# Reading an antibody interface on a Dabb family protein

The target is a Dabb family protein from Rhodobacterales, possibly a single domain of it. The site is mostly helical, with an adjoining strand, and mixes hydrophobic patches with positively charged side chains.

Target sequence: MIKHVVLLDLPKNYDEEELFNIMLGIEDLIQTIPGFTKFEHGPNRDFEGMSKAHAYGFICHFADEDTSRQYIVDPGHKAMGQRLVEMCNGGVKGITVIDLDLVAQKSV

Starting antibody Fv: VH: QVQLVQSGAEVKKPGSSVKVSCKASGYDDFYYLMSWVRQAPGQGLEWMGRIYLDDGDTNYAQKFQGRVTITADKSTSTAYMELSSLRSEDTAVYYCARGKVFLELILYFEYWGQGTTVTVSS VL: QSVLTQPPSASGTPGQRVTISCSGSSSNIGDNDVNWYQQLPGTAPKLLIYDNNERARGVPDRFSGSKSGTSASLAISGLQSEDEADYYCAAWDSSTGDYVFGGGIKLTVL

Co-folded model of the target and the binder:
Amino acid sequence: MIKHVVLLDLPKNYDEEELFNIMLGIEDLIQTIPGFTKFEHGPNRDFEGMSKAHAYGFICHFADEDTSRQYIVDPGHKAMGQRLVEMCNGGVKGITVIDLDLVAQKSV
Amino acid sequence: QVQLVQSGAEVKKPGSSVKVSCKASGYDDFYYLMSWVRQAPGQGLEWMGRIYLDDGDTNYAQKFQGRVTITADKSTSTAYMELSSLRSEDTAVYYCARGKVFLELILYFEYWGQGTTVTVSS
Amino acid sequence: QSVLTQPPSASGTPGQRVTISCSGSSSNIGDNDVNWYQQLPGTAPKLLIYDNNERARGVPDRFSGSKSGTSASLAISGLQSEDEADYYCAAWDSSTGDYVFGGGIKLTVL
Repeated sequence: MIKHVVLLDLPKNYDEEELFNIMLGIEDLIQTIPGFTKFEHGPNRDFEGMSKAHAYGFICHFADEDTSRQYIVDPGHKAMGQRLVEMCNGGVKGITVIDLDLVAQKSV
Repeated sequence: QVQLVQSGAEVKKPGSSVKVSCKASGYDDFYYLMSWVRQAPGQGLEWMGRIYLDDGDTNYAQKFQGRVTITADKSTSTAYMELSSLRSEDTAVYYCARGKVFLELILYFEYWGQGTTVTVSS
Repeated sequence: QSVLTQPPSASGTPGQRVTISCSGSSSNIGDNDVNWYQQLPGTAPKLLIYDNNERARGVPDRFSGSKSGTSASLAISGLQSEDEADYYCAAWDSSTGDYVFGGGIKLTVL
């Protein structure tokens, strides 16, 4: 299982409506990409003060590596990603992408 | 690590076409993208375009639009560049190159083929 | 004509510091990271510097990169004879959707 985690460096006065529309556009890809099972997004609360530059983030849940590859080349993903580049501080520099290949997780 | 191996040198007449191949081999090739870059004798580097091997999505530099066709065979990890209506100024070394991308942006080229010399003479 | 502007040549003597310049516009160097490629005679280009100032694998720390506004620089300290090569700056151009190169600079070590 792959967690595709994206963190965004947004200007203080970023267009909140545009960001939300982008999030909806990425979420819609669940309907068209088999193995894209869950999408989560929200503001960074930064409780430990270690990520002040990253105001917002999202998580795409992919069943496997093949799903991740399909997402990467998907036209909808590319379109939404370009809109994120246009709104982030430093463009591409304001986007941090982390692909976690999950190992066994202990549940409570 | 990725290795890029290109087809051999070609001699062509003006008005003809040339097709150059580039085969990728190696480990951890998560991104199936290939670019083509050319270099005329004594000149600089010039990006021609790129292809995603997975879906065949292409983007061409404006200078080459209408004359270049980039294709790929995902099953063999091979990309092809065809340049038509050749002129003497198309005499150059043609490189395939691969590297980091983000969305539509090419960030940099980490891997380069050995180059293919194409000579266009009458 | 190259989209990014570099002087055609530079020279230095062994042990000296040389700086190689590159000028662009807001849509390329201004908005995007600058990369540097080294091309030894008769060989393919090799990535030298990426993301403005990051050295590629195996590149000595006497090579450094920087960017200010729409301009970029490659600095080579402790110049050596094997540094004699062509050097290209490059960046993505957001206005054209092209990857653009400088015209290249021939560095001669005397």

Binder residues are marked heavy or light, and unmarked residues belong to the target. Numbering runs sequentially along each chain, without an antibody scheme. All structures and effects on binding are computed estimates that have not been tested by experiment.

At the start, CDR-H3 places heavy F102 against V92, I95 and V97, heavy L103 against H77 and G81, and heavy L105 against V92. Heavy F30 rests on R69, and heavy Y52 on V73 and K78. Salt bridges join heavy D57 to K78 and light D33 to K93.

## CDR-H3 and the surrounding loops

Problem 1. What does heavy F102Y/L103N, in CDR-H3, do to the starting design?

Solution. Predicted affinity is far lower, and the variant has no reliable pose. Tyrosine adds a hydroxyl to the ring facing V92, I95 and V97, while asparagine replaces the leucine on H77 and G81. Burying polar groups there is probably costly, though the two effects cannot be separated.

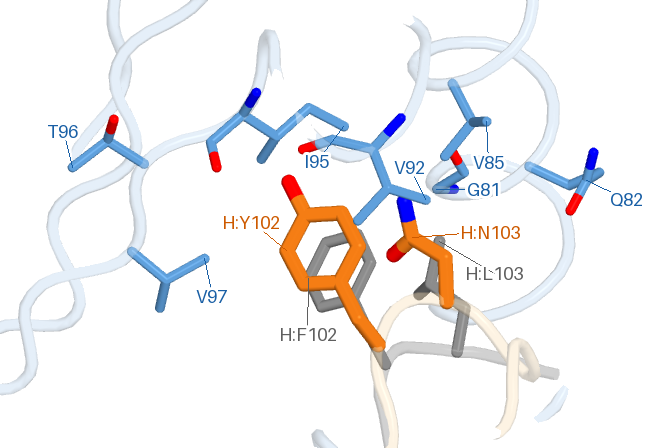
Heavy F102Y/L103N is overlaid on the earlier pose near G81, V92, I95 and V97, with old side chains gray, new ones orange and target residues blue. Dashes in these pictures mark polar contacts in a single prediction; the text counts only contacts that most of the models share.

Problem 2. How does heavy F30V/Y32Q, in CDR-H1, fare?

Solution. The modelled interface deteriorates. Heavy F30 originally lies against R69, and heavy Y32 grazes it. Aromatic rings offer arginine a broad face, so removing both may cost packing, but the new contacts are uncertain.

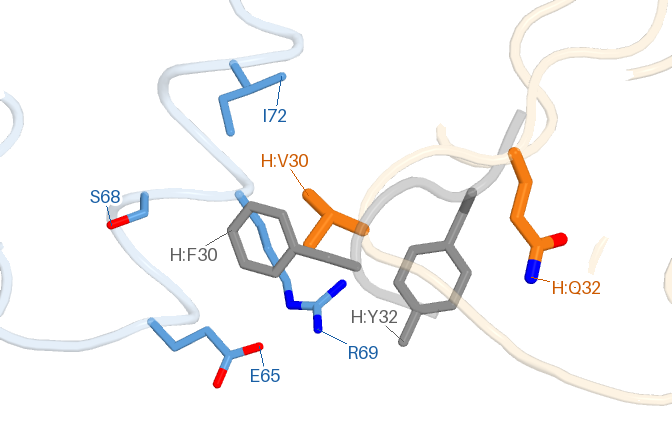
Heavy F30V/Y32Q appears with E65, S68, R69 and I72.

Problem 3. What follows from heavy F30E alone?

Solution. Predicted affinity drops sharply. Glutamate could in principle pair with R69, yet no dependable pose emerges. The position seems to need the ring's packing surface more than an opposite charge.

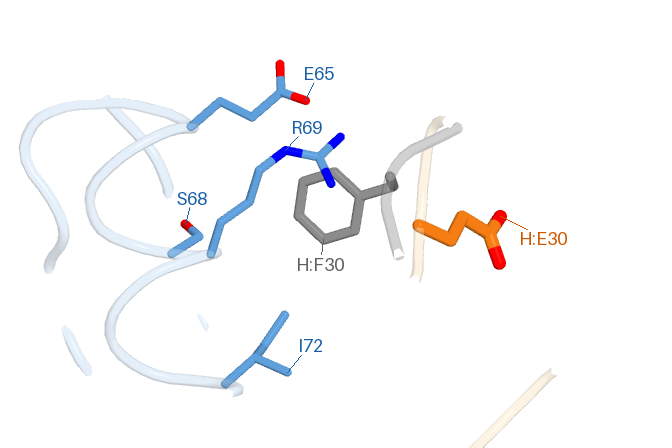
Heavy F30E is shown beside E65, S68, R69 and I72.

Problem 4. Heavy D55Y/L107V changes CDR-H2 and CDR-H3. What is the effect?

Solution. The modelled interface deteriorates greatly, leaving the pose undefined. Beforehand, heavy D55 only brushes V73 and heavy L107 has no consistent target contact, so the contacts do not explain the loss.

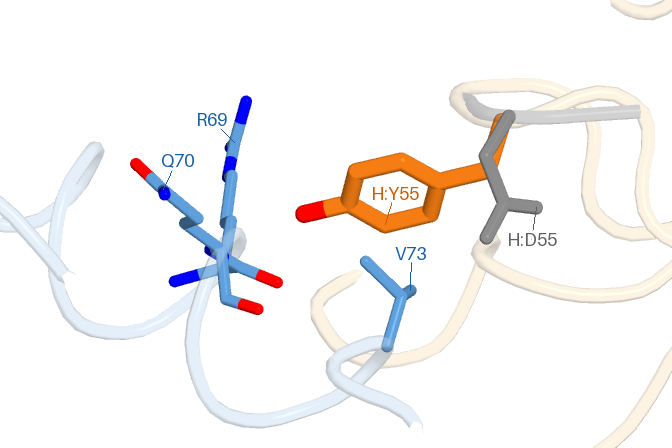
Heavy D55Y is overlaid on the earlier pose near R69, Q70 and V73.

Problem 5. Within CDR-H3, what does heavy F102L/L107W do?

Solution. Much lower affinity is predicted, with no trustworthy pose. Leucine is hydrophobic but may cover V92, I95 and V97 less fully than phenylalanine. The bulky tryptophan could also disturb the loop from a position without steady target contact.

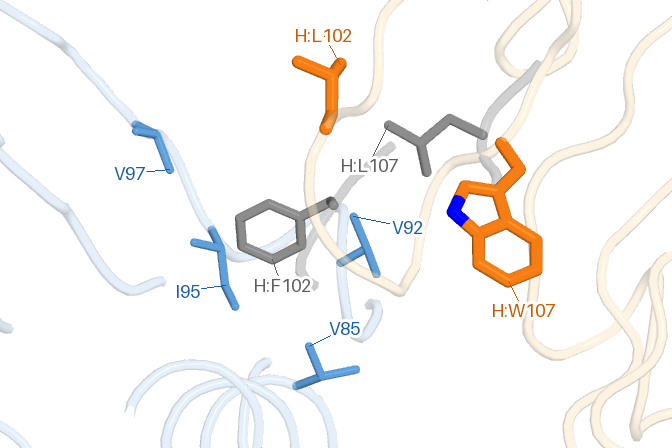
Heavy F102L/L107W is laid onto the earlier pose beside V85, V92, I95 and V97.

Problem 6. What happens when heavy L103T accompanies light D51Y, in CDR-L2?

Solution. The modelled interface deteriorates severely, and the binder cannot be placed with confidence. Threonine, shorter and more polar than leucine, may fit poorly against H77 and G81. Light D51 has no persistent target contact, but its mutation may still contribute.

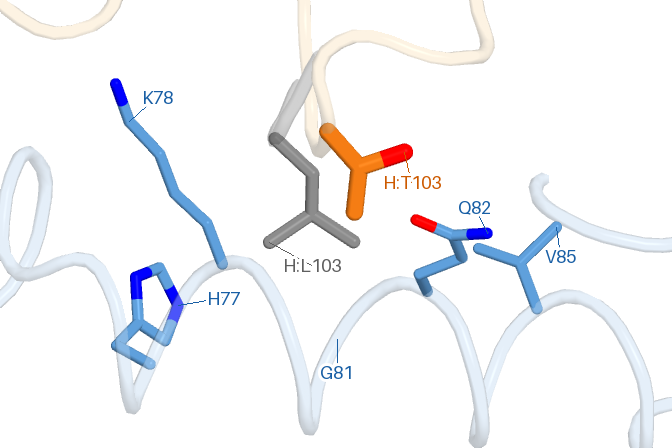
Heavy L103T is drawn with H77, K78, G81, Q82 and V85.

Problem 7. How does heavy F30Y/L103S compare with the start?

Solution. Predicted affinity is far lower, and the pose is unresolved. Tyrosine keeps a ring available for R69, whereas serine removes most of the side chain that meets H77 and G81. Serine is the likelier cause, though this trial does not isolate it.

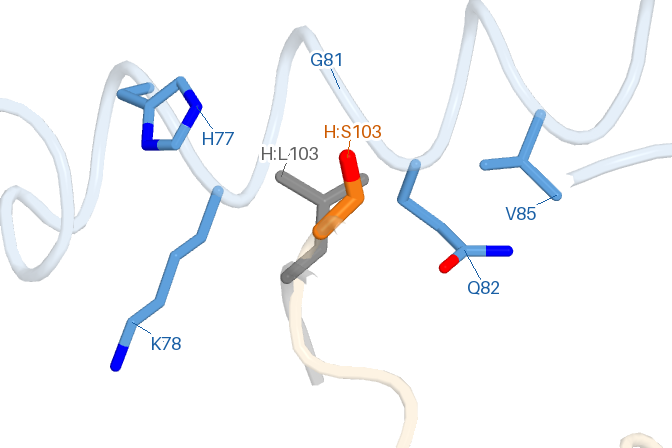
Heavy L103S is overlaid on the earlier pose near H77, G81 and Q82.

Problem 8. The start is still the working design. What does heavy L105Y, in CDR-H3, do to it?

Solution. The modelled interface improves greatly, and this variant becomes the working design. Leucine reaches only V92. Tyrosine keeps that contact, extends across V85 and Q82, and hydrogen-bonds to Q82, apparently suiting a hydrophobic patch with a polar rim. Elsewhere, heavy Y31 gains hydrogen bonds to E65 and R69, and heavy D55 settles against V73.

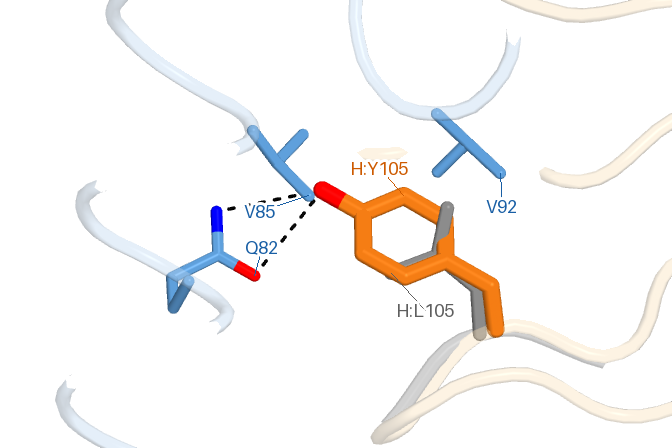
Heavy L105Y appears with Q82, V85 and V92.

Problem 9. Heavy L103Y/Y105L exchanges two CDR-H3 side chains. What results?

Solution. Predicted affinity falls far below that of the working design, and no clear pose remains. The ring spanning Q82, V85 and V92 is gone, and tyrosine may be too large for leucine's place against the helix at H77 and G81.

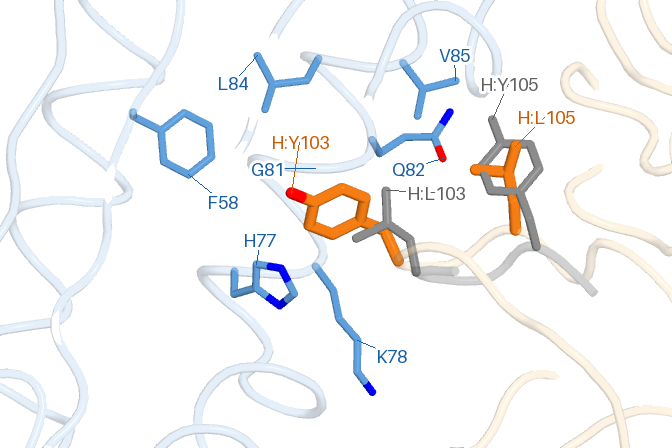
Heavy L103Y/Y105L is shown with H77, G81, Q82 and V85.

## CDR-H2, CDR-H3 and the surface around K78

Problem 10. What is the effect of heavy D54E, in CDR-H2?

Solution. Predicted affinity is essentially unchanged, so the working design stays. Aspartate lies against R69 and forms a salt bridge with it. The longer glutamate touches R69 and V73 but lacks the bridge. Heavy Y31 loses its hydrogen bonds to E65 and R69, and heavy Y32 its packing on R69, suggesting that these contacts are dispensable or compensated.

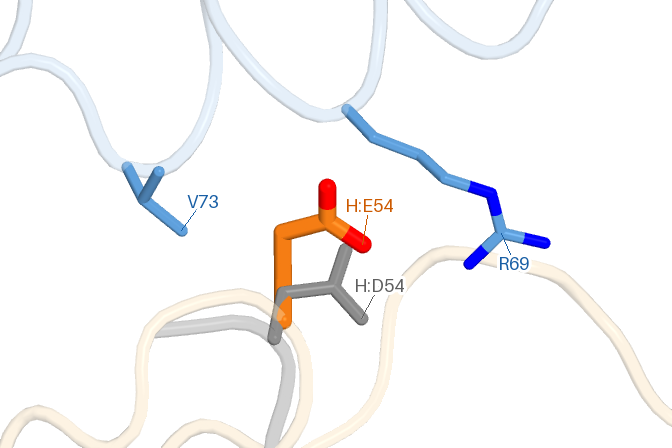
Heavy D54E is drawn beside R69 and V73.

Problem 11. How does heavy Y52G/E104N, spanning CDR-H2 and CDR-H3, fare?

Solution. Predicted affinity is higher, and both mutations enter the working design. Glycine gives up tyrosine's contacts with V73 and K78, while asparagine only grazes K78, losing glutamate's packing and salt bridge. The pose shifts: heavy F30 gains packing on R69 and I72, and heavy Y32 on V73, as heavy Y31 releases E65 and R69. Better overall seating may outweigh the local losses, but neither mutation can be credited alone.

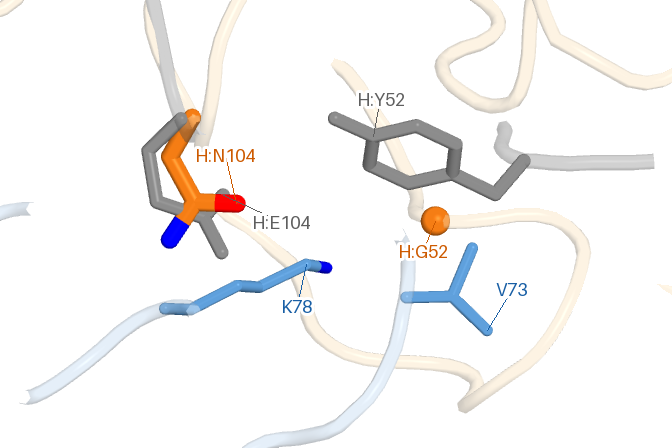
Heavy Y52G/E104N appears with V73 and K78.

Problem 12. In this background, what does heavy Y105L do alone?

Solution. The modelled interface deteriorates. Leucine retains V92 but loses V85 and Q82, including the hydrogen bond. A new salt bridge from heavy D28 to R69 does not make up the difference, which supports the value of tyrosine's reach.

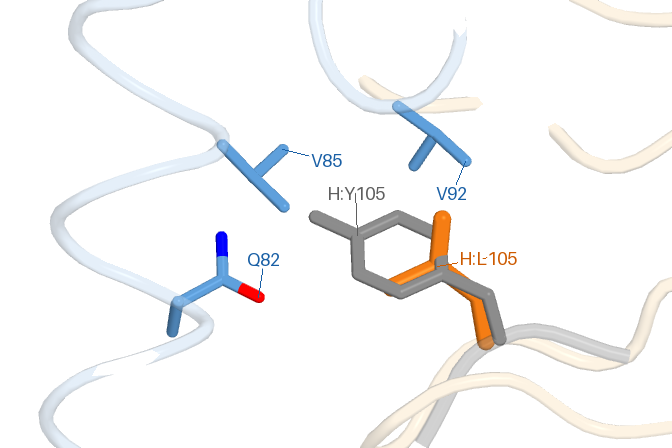
Heavy Y105L is shown with Q82, V85 and V92.

Problem 13. What does heavy F102L/Y105N do to the working design?

Solution. Predicted affinity is much lower, with no settled pose. Both original rings meet V92 and together cover Q82, V85, I95 and V97. The smaller replacements probably cannot span that surface.

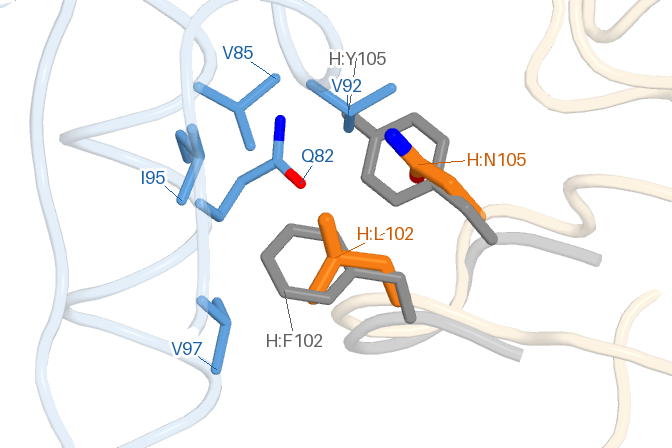
Heavy F102L/Y105N appears with Q82, V85, V92, I95 and V97.

Problem 14. At the same positions, how does heavy F102I/Y105P fare?

Solution. The modelled interface deteriorates sharply, and its new contacts cannot be assigned. The same two rings around V92 are lost, and proline may also distort CDR-H3 by restricting its backbone.

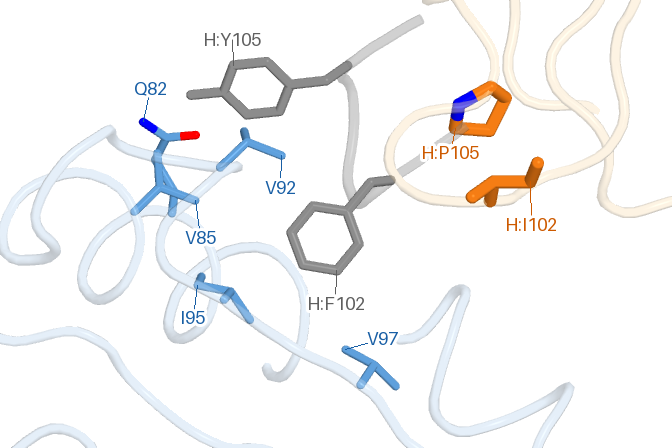
Heavy F102I/Y105P is overlaid on the earlier pose near Q82, V85, V92, I95 and V97.

Problem 15. What follows from heavy G52L/D54A, in CDR-H2?

Solution. The modelled interface improves, and the working design takes both mutations. Leucine brushes K78, where glycine has no stable contact, and alanine touches V73 more lightly than aspartate. Heavy Y31 gains packing on I72 and V73 and a hydrogen bond to K78. Meanwhile, heavy Y32 loses its packing on V73 and K78, and heavy Y105 its hydrogen bond to Q82. The benefit may therefore be indirect, arising from rearranged CDR-H1 contacts.

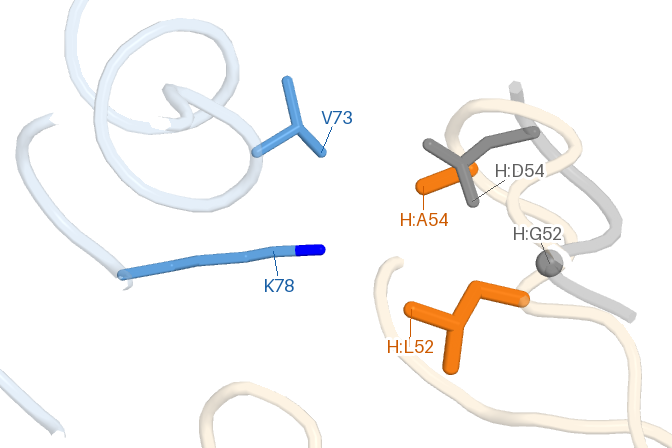
Heavy G52L/D54A is shown near V73 and K78, with the old binder laid onto the new pose.

Problem 16. What happens with heavy D55S, in CDR-H2, plus light N52L, in CDR-L2?

Solution. Lower affinity is predicted, so neither mutation is kept. Heavy D55 rests on V73 and forms a salt bridge with K78, whereas serine only skims both. Light position 52 grazes K93 either way, making the heavy mutation the likelier cause. Heavy Y31 also trades V73 and K78 for E65 and R69, and heavy L103 loses its packing on H77.

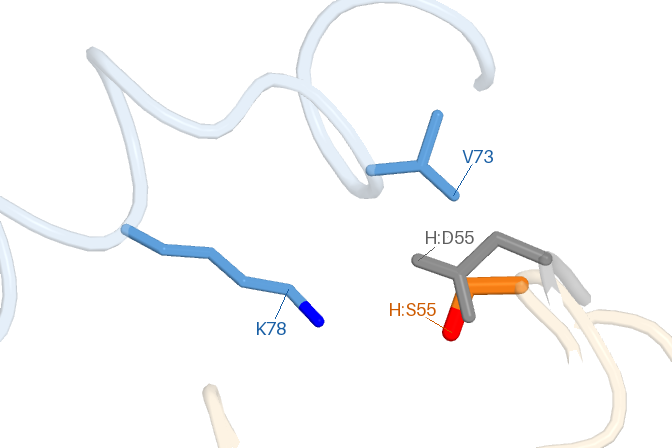
Heavy D55S is drawn beside V73 and K78.

## The whole interface

The best design comes from trial 15. It carries heavy Y52L/D54A/E104N/L105Y relative to the start, with far higher predicted affinity and a confidently modelled interface.

Final sequence: VH: QVQLVQSGAEVKKPGSSVKVSCKASGYDDFYYLMSWVRQAPGQGLEWMGRILLADGDTNYAQKFQGRVTITADKSTSTAYMELSSLRSEDTAVYYCARGKVFLNYILYFEYWGQGTTVTVSS VL: QSVLTQPPSASGTPGQRVTISCSGSSSNIGDNDVNWYQQLPGTAPKLLIYDNNERARGVPDRFSGSKSGTSASLAISGLQSEDEADYYCAAWDSSTGDYVFGGGIKLTVL

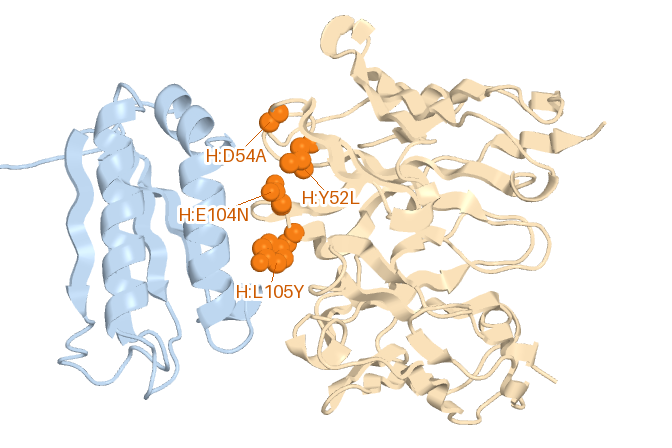
The final complex shows the target in pale blue and the binder in pale orange, with side chains that differ from the start as orange spheres.

The predictions favor a largely hydrophobic CDR-H3 face: heavy F102 on V92, I95 and V97, heavy L103 on H77 and G81, and heavy Y105 across V85 and V92. Tyrosine's reach may matter more than its hydrogen bond to Q82, which the final design lacks.

They also favor aromatic residues in CDR-H1, with heavy F30 on R69, I72 and V73, and heavy Y31 on I72 and V73. Polar partners surround the lysines: K78 takes a salt bridge from heavy D55 and hydrogen bonds from heavy Y31 and heavy N104, while K93 pairs with light D33, a position never varied. Acidic side chains appear unnecessary at heavy positions 54 and 104.

The predictions disfavor removing the rings at heavy positions 30, 102 and 105, adding a hydroxyl to heavy F102, making heavy L103 polar or bulky, and taking the charge from heavy D55. Only heavy F30E and heavy Y105L show such losses in isolation, so the other cautions are inferences from paired mutations.